# Side-chain replacements in a minibinder against a Nitratiruptor DUF1425 protein

The binder covers a surface formed by β-strands and an adjoining loop on a DUF1425 domain-containing protein from an unclassified Nitratiruptor. Hydrophobic side chains share this surface with acidic residues in the loop and several basic residues on the strands.

Target sequence: MKRWLIALSVLFLLTGCAKSVSNETISNPDRNIVKNSYLEQKVEILDHHTRYTNGLLEAMVQLHNKTKDFQDLEYRFIWLDSDGFVAEKEPWQPLTLNGLETTQVNSIAHTPNATDFKFEIRQKQ

Starting binder sequence: VPGDKRRSNLITDESLFREQLQLLRNLQRQLQQVQQQLQQNRRRSSSSSRRRRRRRRRRQRQLQQQQQQLQQRIQRGRQQLLLLYD

Structure prediction before any mutation:
């Protein structure tokens, strides 16, 4: 009896995992990135991806300062549920990029309902 | 350049709000389709065999379950839309 319940649970997880894997291979990467056109001239997103850590969605975003000038920025992750509704909005966090610096920022959702994310970045002040 | 922090946030939040509203509209359309299928399932039940009545009842329960799930998802989405204004 218990073995069948465990098998059914694993089968459901495999179905859910297929959707999560599909998110990692998104053909439209701009869907997860929200920034204004002013910032595009100075900072670019080089890469982003997700994985699950202890049953929670983790997202990683790689940023590059295209200018030789110091960039004082703020960023946040917005976590989405399987319907695409906002499940969690993180507060804005500071980020400083030196000229031509490449760095990576990451965060882990605090709810198991999160299956996707959006990343926002803006100029501080 | 301004104390336009609120304007910056509004532009970003407005785009997110528009996406959330579109998702809600999509769920509402799906609910309408399920409601139409429930009406069709009711019409076909007149003068049918015992076997068809049993299949119709199973279909009715499946559609009602889908309807309830869509209503819950819509309510959740409406609540999340309200949070975006805060």

The 86-residue binder meets the target mainly through two helices. Helix 1 runs from the strand residues R76, I78 and K118 of the target to its loop residues G84, F85 and V86. Helix 2 lies against the same loop, including target D83. All structures and effects described here are computed rather than measured, with each outcome resting on a model's assessment of the predicted interface. Each design is compared with the parent sequence, meaning the best one up to that point.

(1) N9Q, E19S and L23Q together decrease predicted affinity sharply. In the parent sequence, loop residue N9 hydrogen-bonds to target R122, while on helix 1, E19 forms a salt bridge with target K118 and L23 rests on target G84 and F85. The variant cannot be placed reliably on the target. Removing a charge and making a hydrophobic contact polar could both hurt, but their effects cannot be separated.

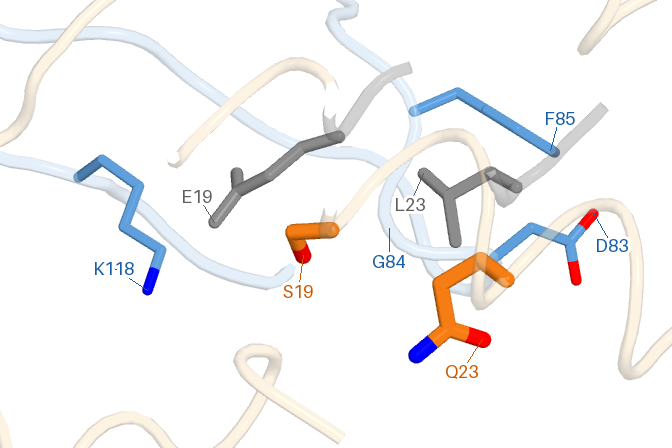
Binder L23Q and E19S with target D83, G84, F85 and K118, showing old side chains in gray, new ones in orange and target residues in blue. Throughout, dashed lines are the polar contacts of just the one model drawn; some don't hold up in repeat predictions, and the text doesn't count them.

(2) With R73W alone, predicted affinity decreases greatly. Binder R73, on helix 2, lies against target D83 and forms a salt bridge with it. Tryptophan is bulky and uncharged, and no dependable binding arrangement emerges for it. The acidic loop residue probably needs a positive partner here.

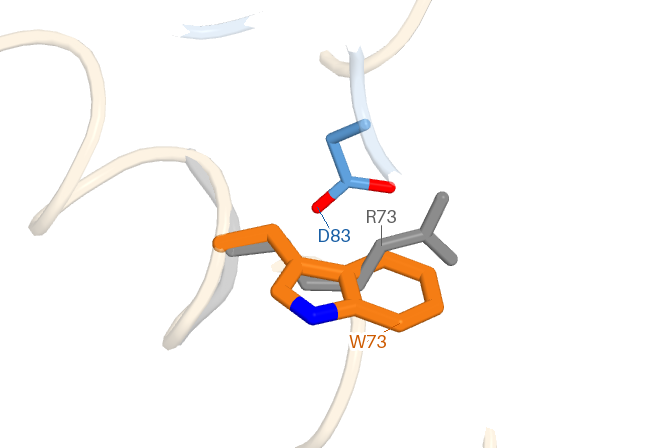
Binder R73W overlaid on the parent pose, beside target D83.

(3) Combining K5Q, E19K and L24F decreases predicted affinity. Binder position 5, in a loop, makes no lasting contact in either form, and F24 touches target F85 as the leucine does. K19 loses the salt bridge to target K118, making charge reversal a plausible cause. The binder also shifts, so that its L16 leaves target I78 and its Q80 reaches target V86.

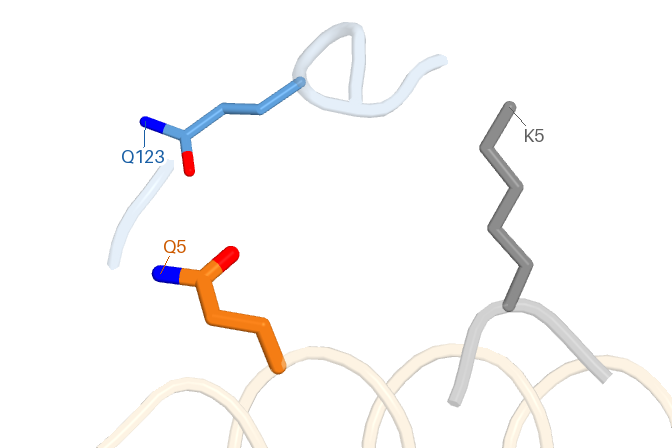
Binder K5Q near target Q123, with the parent binder overlaid on the new pose.

(4) A large decrease in predicted affinity follows Q20E, L24F and R73N. Binder Q20, on helix 1, hydrogen-bonds to the backbone of target G84 and V86 and nestles against F85 and V86. Glutamate lacks the amide's hydrogen-bond donor, and asparagine at 73 cannot form a salt bridge with target D83. Either loss could matter, but the modelled placement is too uncertain to show new contacts for any of the replacements.

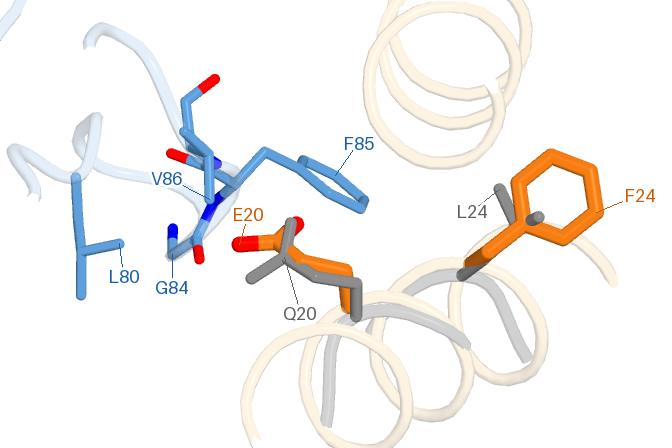
Binder Q20E and L24F overlaid on the parent pose, with target L80, G84, F85 and V86.

(5) Predicted affinity decreases with E19D and L23K. Aspartate keeps the negative charge at binder position 19 but is shorter, and it only grazes target K118 in the shifted complex. Binder K23 still lies on target G84 and F85, presumably through its methylene groups. The cost may come from the weakened ion pair, the new charge beside a nonpolar patch, or both.

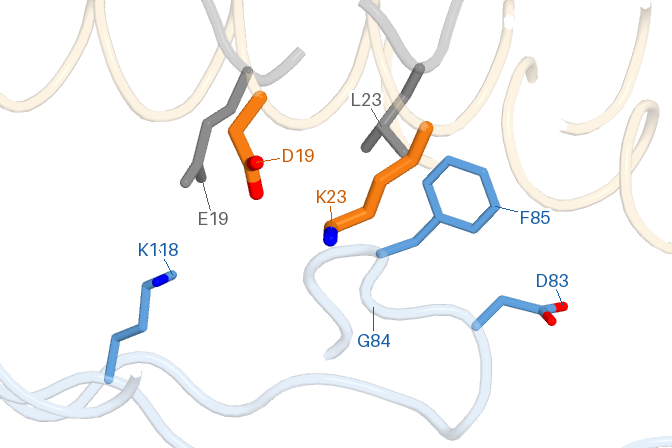
Binder L23K and E19D with target D83, G84, F85 and K118.

(6) L24K leaves predicted affinity about the same. Lysine at this helix 1 position contacts target F85 as leucine does, and a shift brings binder Q80 against target V86. Position 24 may be exposed enough for the hydrocarbon part of lysine to touch the ring while its charge stays in water. The replacement is not carried forward.

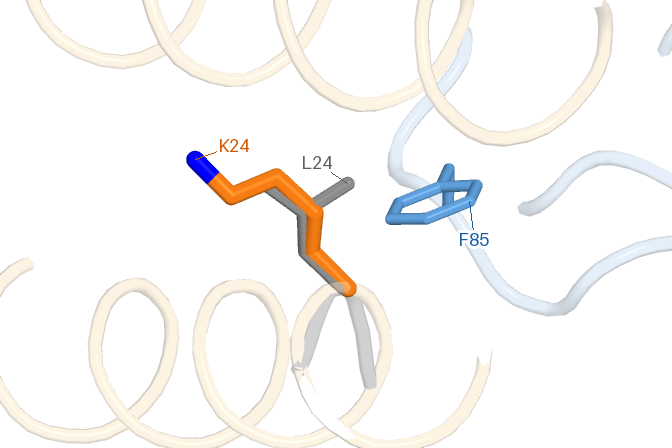
Binder L24K beside target F85, with the parent binder overlaid on the new pose.

(7) The helix 1 replacements D13F, L23H and L24I decrease predicted affinity. Phenylalanine cannot keep the salt bridge from binder D13 to target R76, although it removes a like charge near target E120. Histidine is more polar than the leucine facing target G84 and F85, and isoleucine changes the branching beside F85. With no trustworthy placement for this design, the cause remains unresolved.

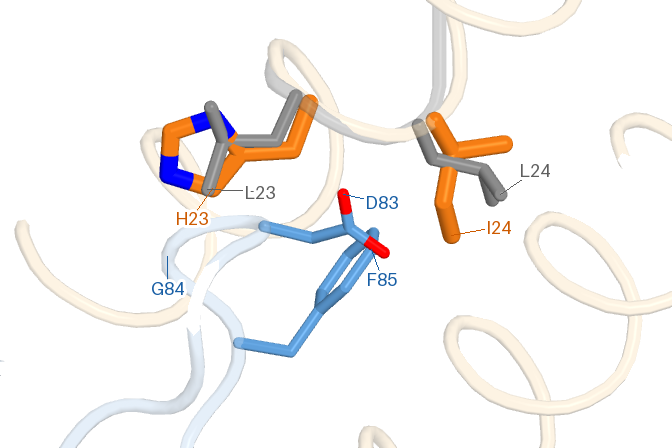
Binder L23H and L24I overlaid on the parent pose, with target D83, G84 and F85.

(8) On its own, Q20R causes a steep decrease in predicted affinity. The binder no longer settles convincingly on the target. Arginine can donate hydrogen bonds, but it is longer than glutamine and has no side-chain acceptor. Together with design 4, this suggests that the backbone of target G84 and V86 suits a neutral amide of glutamine's reach.

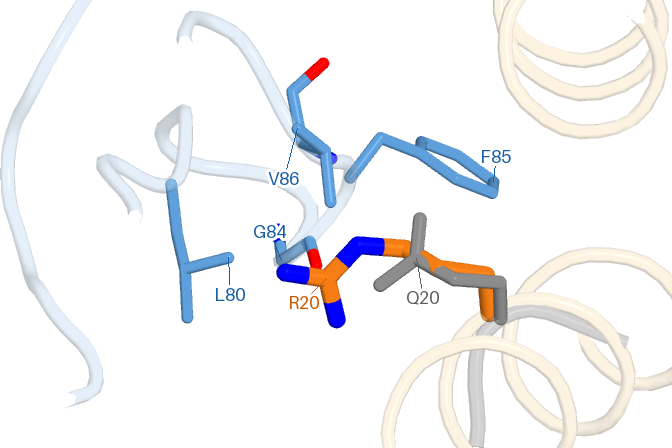
Binder Q20R overlaid on the parent pose, with target L80, G84, F85 and V86.

(9) On its own, L27F increases predicted affinity. Leucine at this helix 1 position touches only target F85, whereas phenylalanine extends to target D83 as well. The binder shifts, and its Q80 gains a hydrogen bond to target D81. The broader aromatic side chain probably covers the loop more fully. This design becomes the parent sequence.

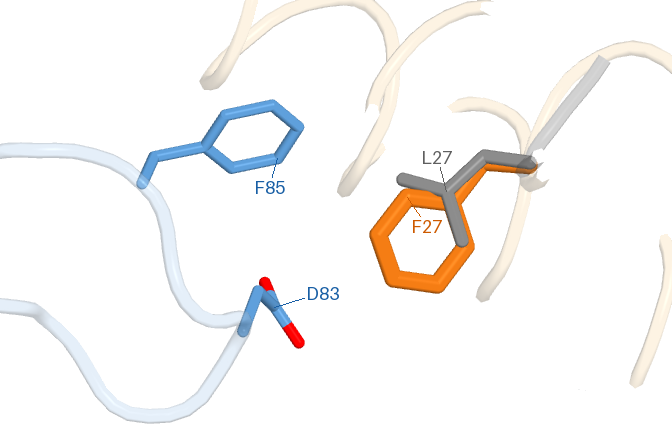
Binder L27F with target D83 and F85, with the earlier binder overlaid on the new pose.

(10) When L10D and Q80R are added, predicted affinity increases. Binder position 10, in a loop, has no persistent contact before or after. On helix 2, R80 turns the hydrogen bond with target D81 into a salt bridge and lies along target F85 and A87, while a shift brings binder L84 against target K89. The contacts point to R80, although its effect is not isolated. Both replacements are carried forward.

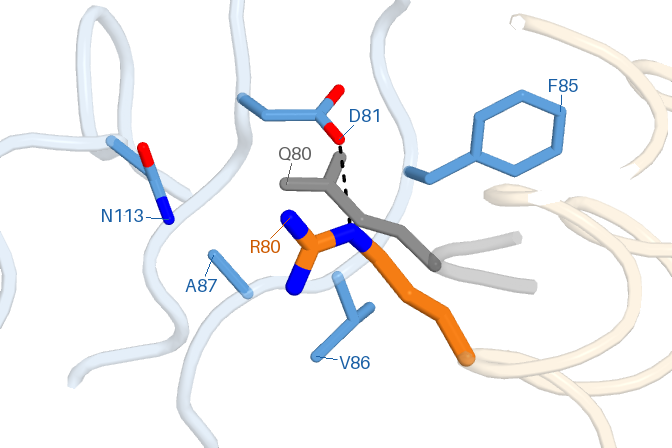
Binder Q80R with target D81, F85, V86, A87 and N113.

(11) R7N with R73Y decreases predicted affinity greatly. Binder R7, in a loop, merely brushes target Q125, and N7 holds no lasting contact. In the shifted complex, binder Y73 still touches target D83 but forms no salt bridge. This agrees with designs 2 and 4 and suggests that contact with D83 is insufficient without the positive charge.

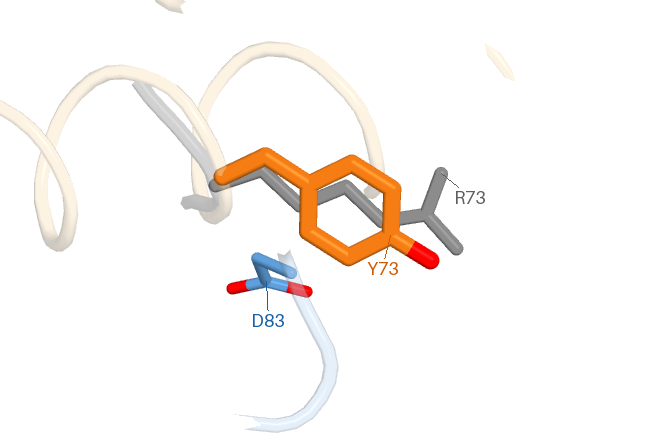
Binder R73Y beside target D83, with the parent binder overlaid on the new pose.

(12) For D13E with F27M, predicted affinity decreases. In the current parent sequence, D13 forms salt bridges with target R76 and K89, and glutamate preserves them despite a shift of the binder. Binder M27 retains target F85 but loses D83, much like the original leucine. Loss of the ring is therefore the likelier cause, though a cost from the longer acid is not excluded.

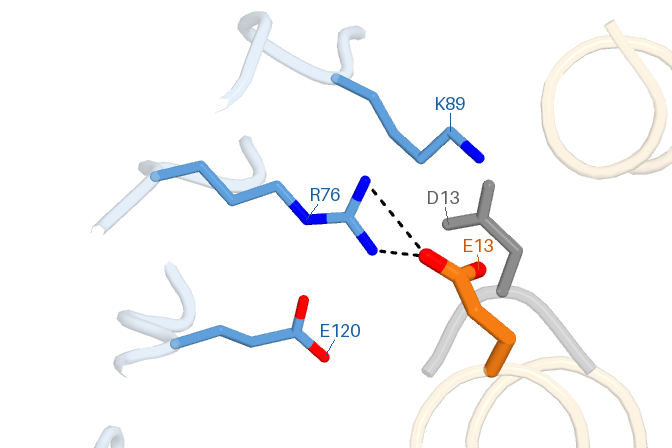
Binder D13E with target R76, K89 and E120.

(13) L16F produces a large decrease in predicted affinity. Binder L16, on helix 1, sits against target I78 and V86. Phenylalanine keeps I78 but exchanges V86 for target L80 and K118, and the binder moves so that its L84 leaves target K89. The ring seems too large for the place that leucine occupies, so the same replacement that helps at position 27 hurts here.

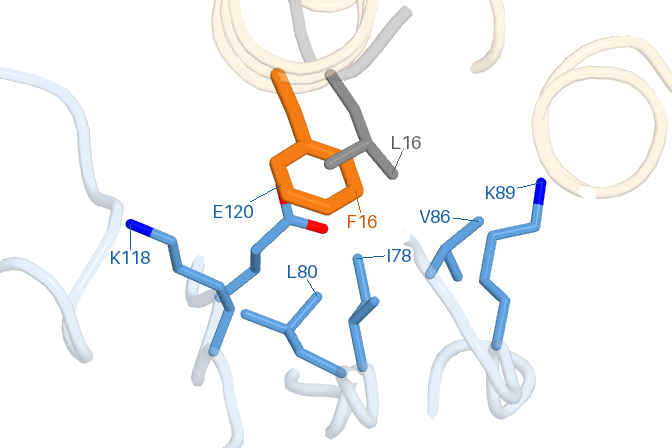
Binder L16F with target I78, L80, V86, K89, K118 and E120.

(14) Predicted affinity decreases sharply with L23D. The parent leucine covers target G84 and F85, whereas the variant has no well-defined position on the target. Aspartate offers little nonpolar surface and would bring a negative charge close to target D83. This may explain why it fares so poorly, and it fits the decreases in the designs carrying glutamine, lysine or histidine here.

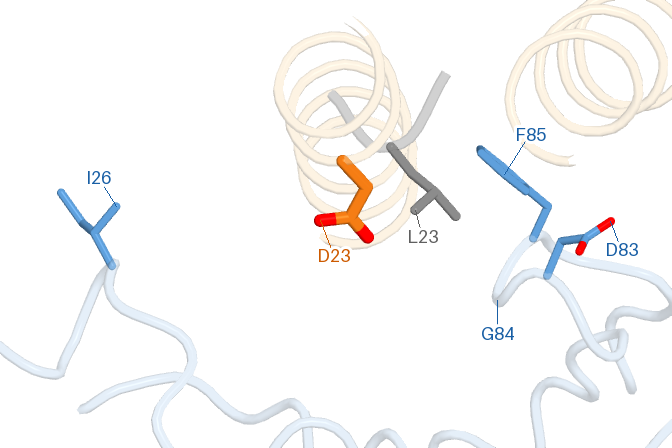
Binder L23D with target I26, D83, G84 and F85.

(15) T12A, E14Q and R80I together increase predicted affinity. On helix 1, A12 touches target W92 as threonine does, and position 14 has no stable contact in either form. Binder I80 gives up target D81 and A87 and rests on F85 and V86. As the binder shifts, its own R76 takes over the salt bridge to target D81, and its L84 leaves target K89. Dividing hydrophobic contact and charge pairing between separate residues may be favorable, but no replacement is tested alone. All three enter the parent sequence.

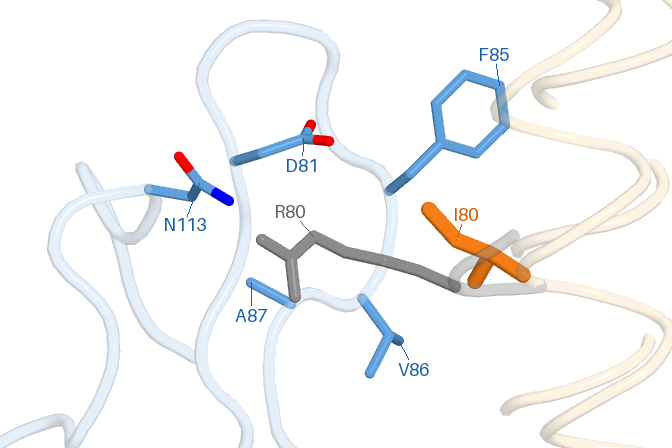
Binder R80I with target D81, F85, V86, A87 and N113.

(16) A decrease in predicted affinity accompanies L23F and R55I. Binder position 55, on helix 2, does not engage the target steadily with either side chain. Binder F23 keeps target G84 but loses F85, while the shifted binder gains a hydrogen bond from its N9 to target R122. The lost F85 contact suggests that shape matters at position 23 as well as hydrophobicity. Neither replacement is kept.

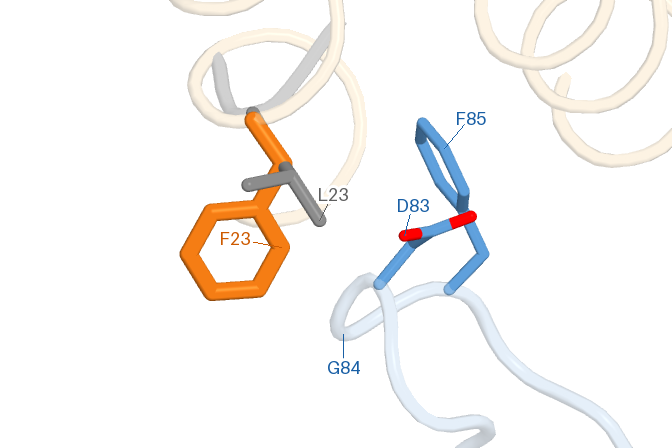
Binder L23F with target D83, G84 and F85.

Design 15 is the best overall. It carries L10D, T12A, E14Q, L27F and Q80I relative to the start, with a large increase in predicted affinity and a confidently modelled interface. In its final model, binder D10 forms a salt bridge with target R122, which is not seen when that replacement first appears, and binder Q30 touches target F12.

Final binder sequence: VPGDKRRSNDIADQSLFREQLQLLRNFQRQLQQVQQQLQQNRRRSSSSSRRRRRRRRRRQRQLQQQQQQLQQRIQRGRQILLLLYD

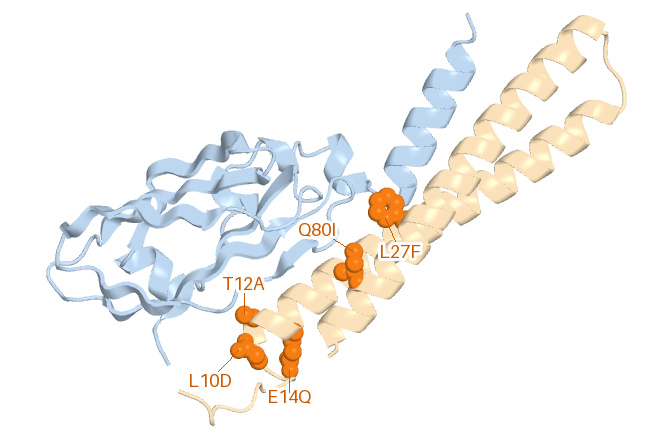
The whole final complex, with the target in pale blue, the binder in pale orange and side chains that differ from the start as orange spheres.

The predictions favor a binder that surrounds the target's G84–V86 loop segment with well-fitted, mostly nonpolar side chains. On the binder, this means leucine at 16 and 23, phenylalanine at 27, and glutamine at 20 to hydrogen-bond with the loop backbone. Isoleucine at 80 belongs to the best combination, and position 24 accepts lysine as well as leucine. Around this core, the favored arrangement pairs opposite charges: binder R73 and R76 meet target D83 and D81, while binder D10, D13 and E19 meet target R122, R76, K89 and K118. Of these charged binder residues, only R73 is tested by a lone replacement. The predictions disfavor removing its charge, replacing the amide at 20, enlarging 16 to phenylalanine or putting an acid at 23. Less directly, they also argue against other polar or aromatic residues at 23 and against shortening or removing the acidic side chain at 19.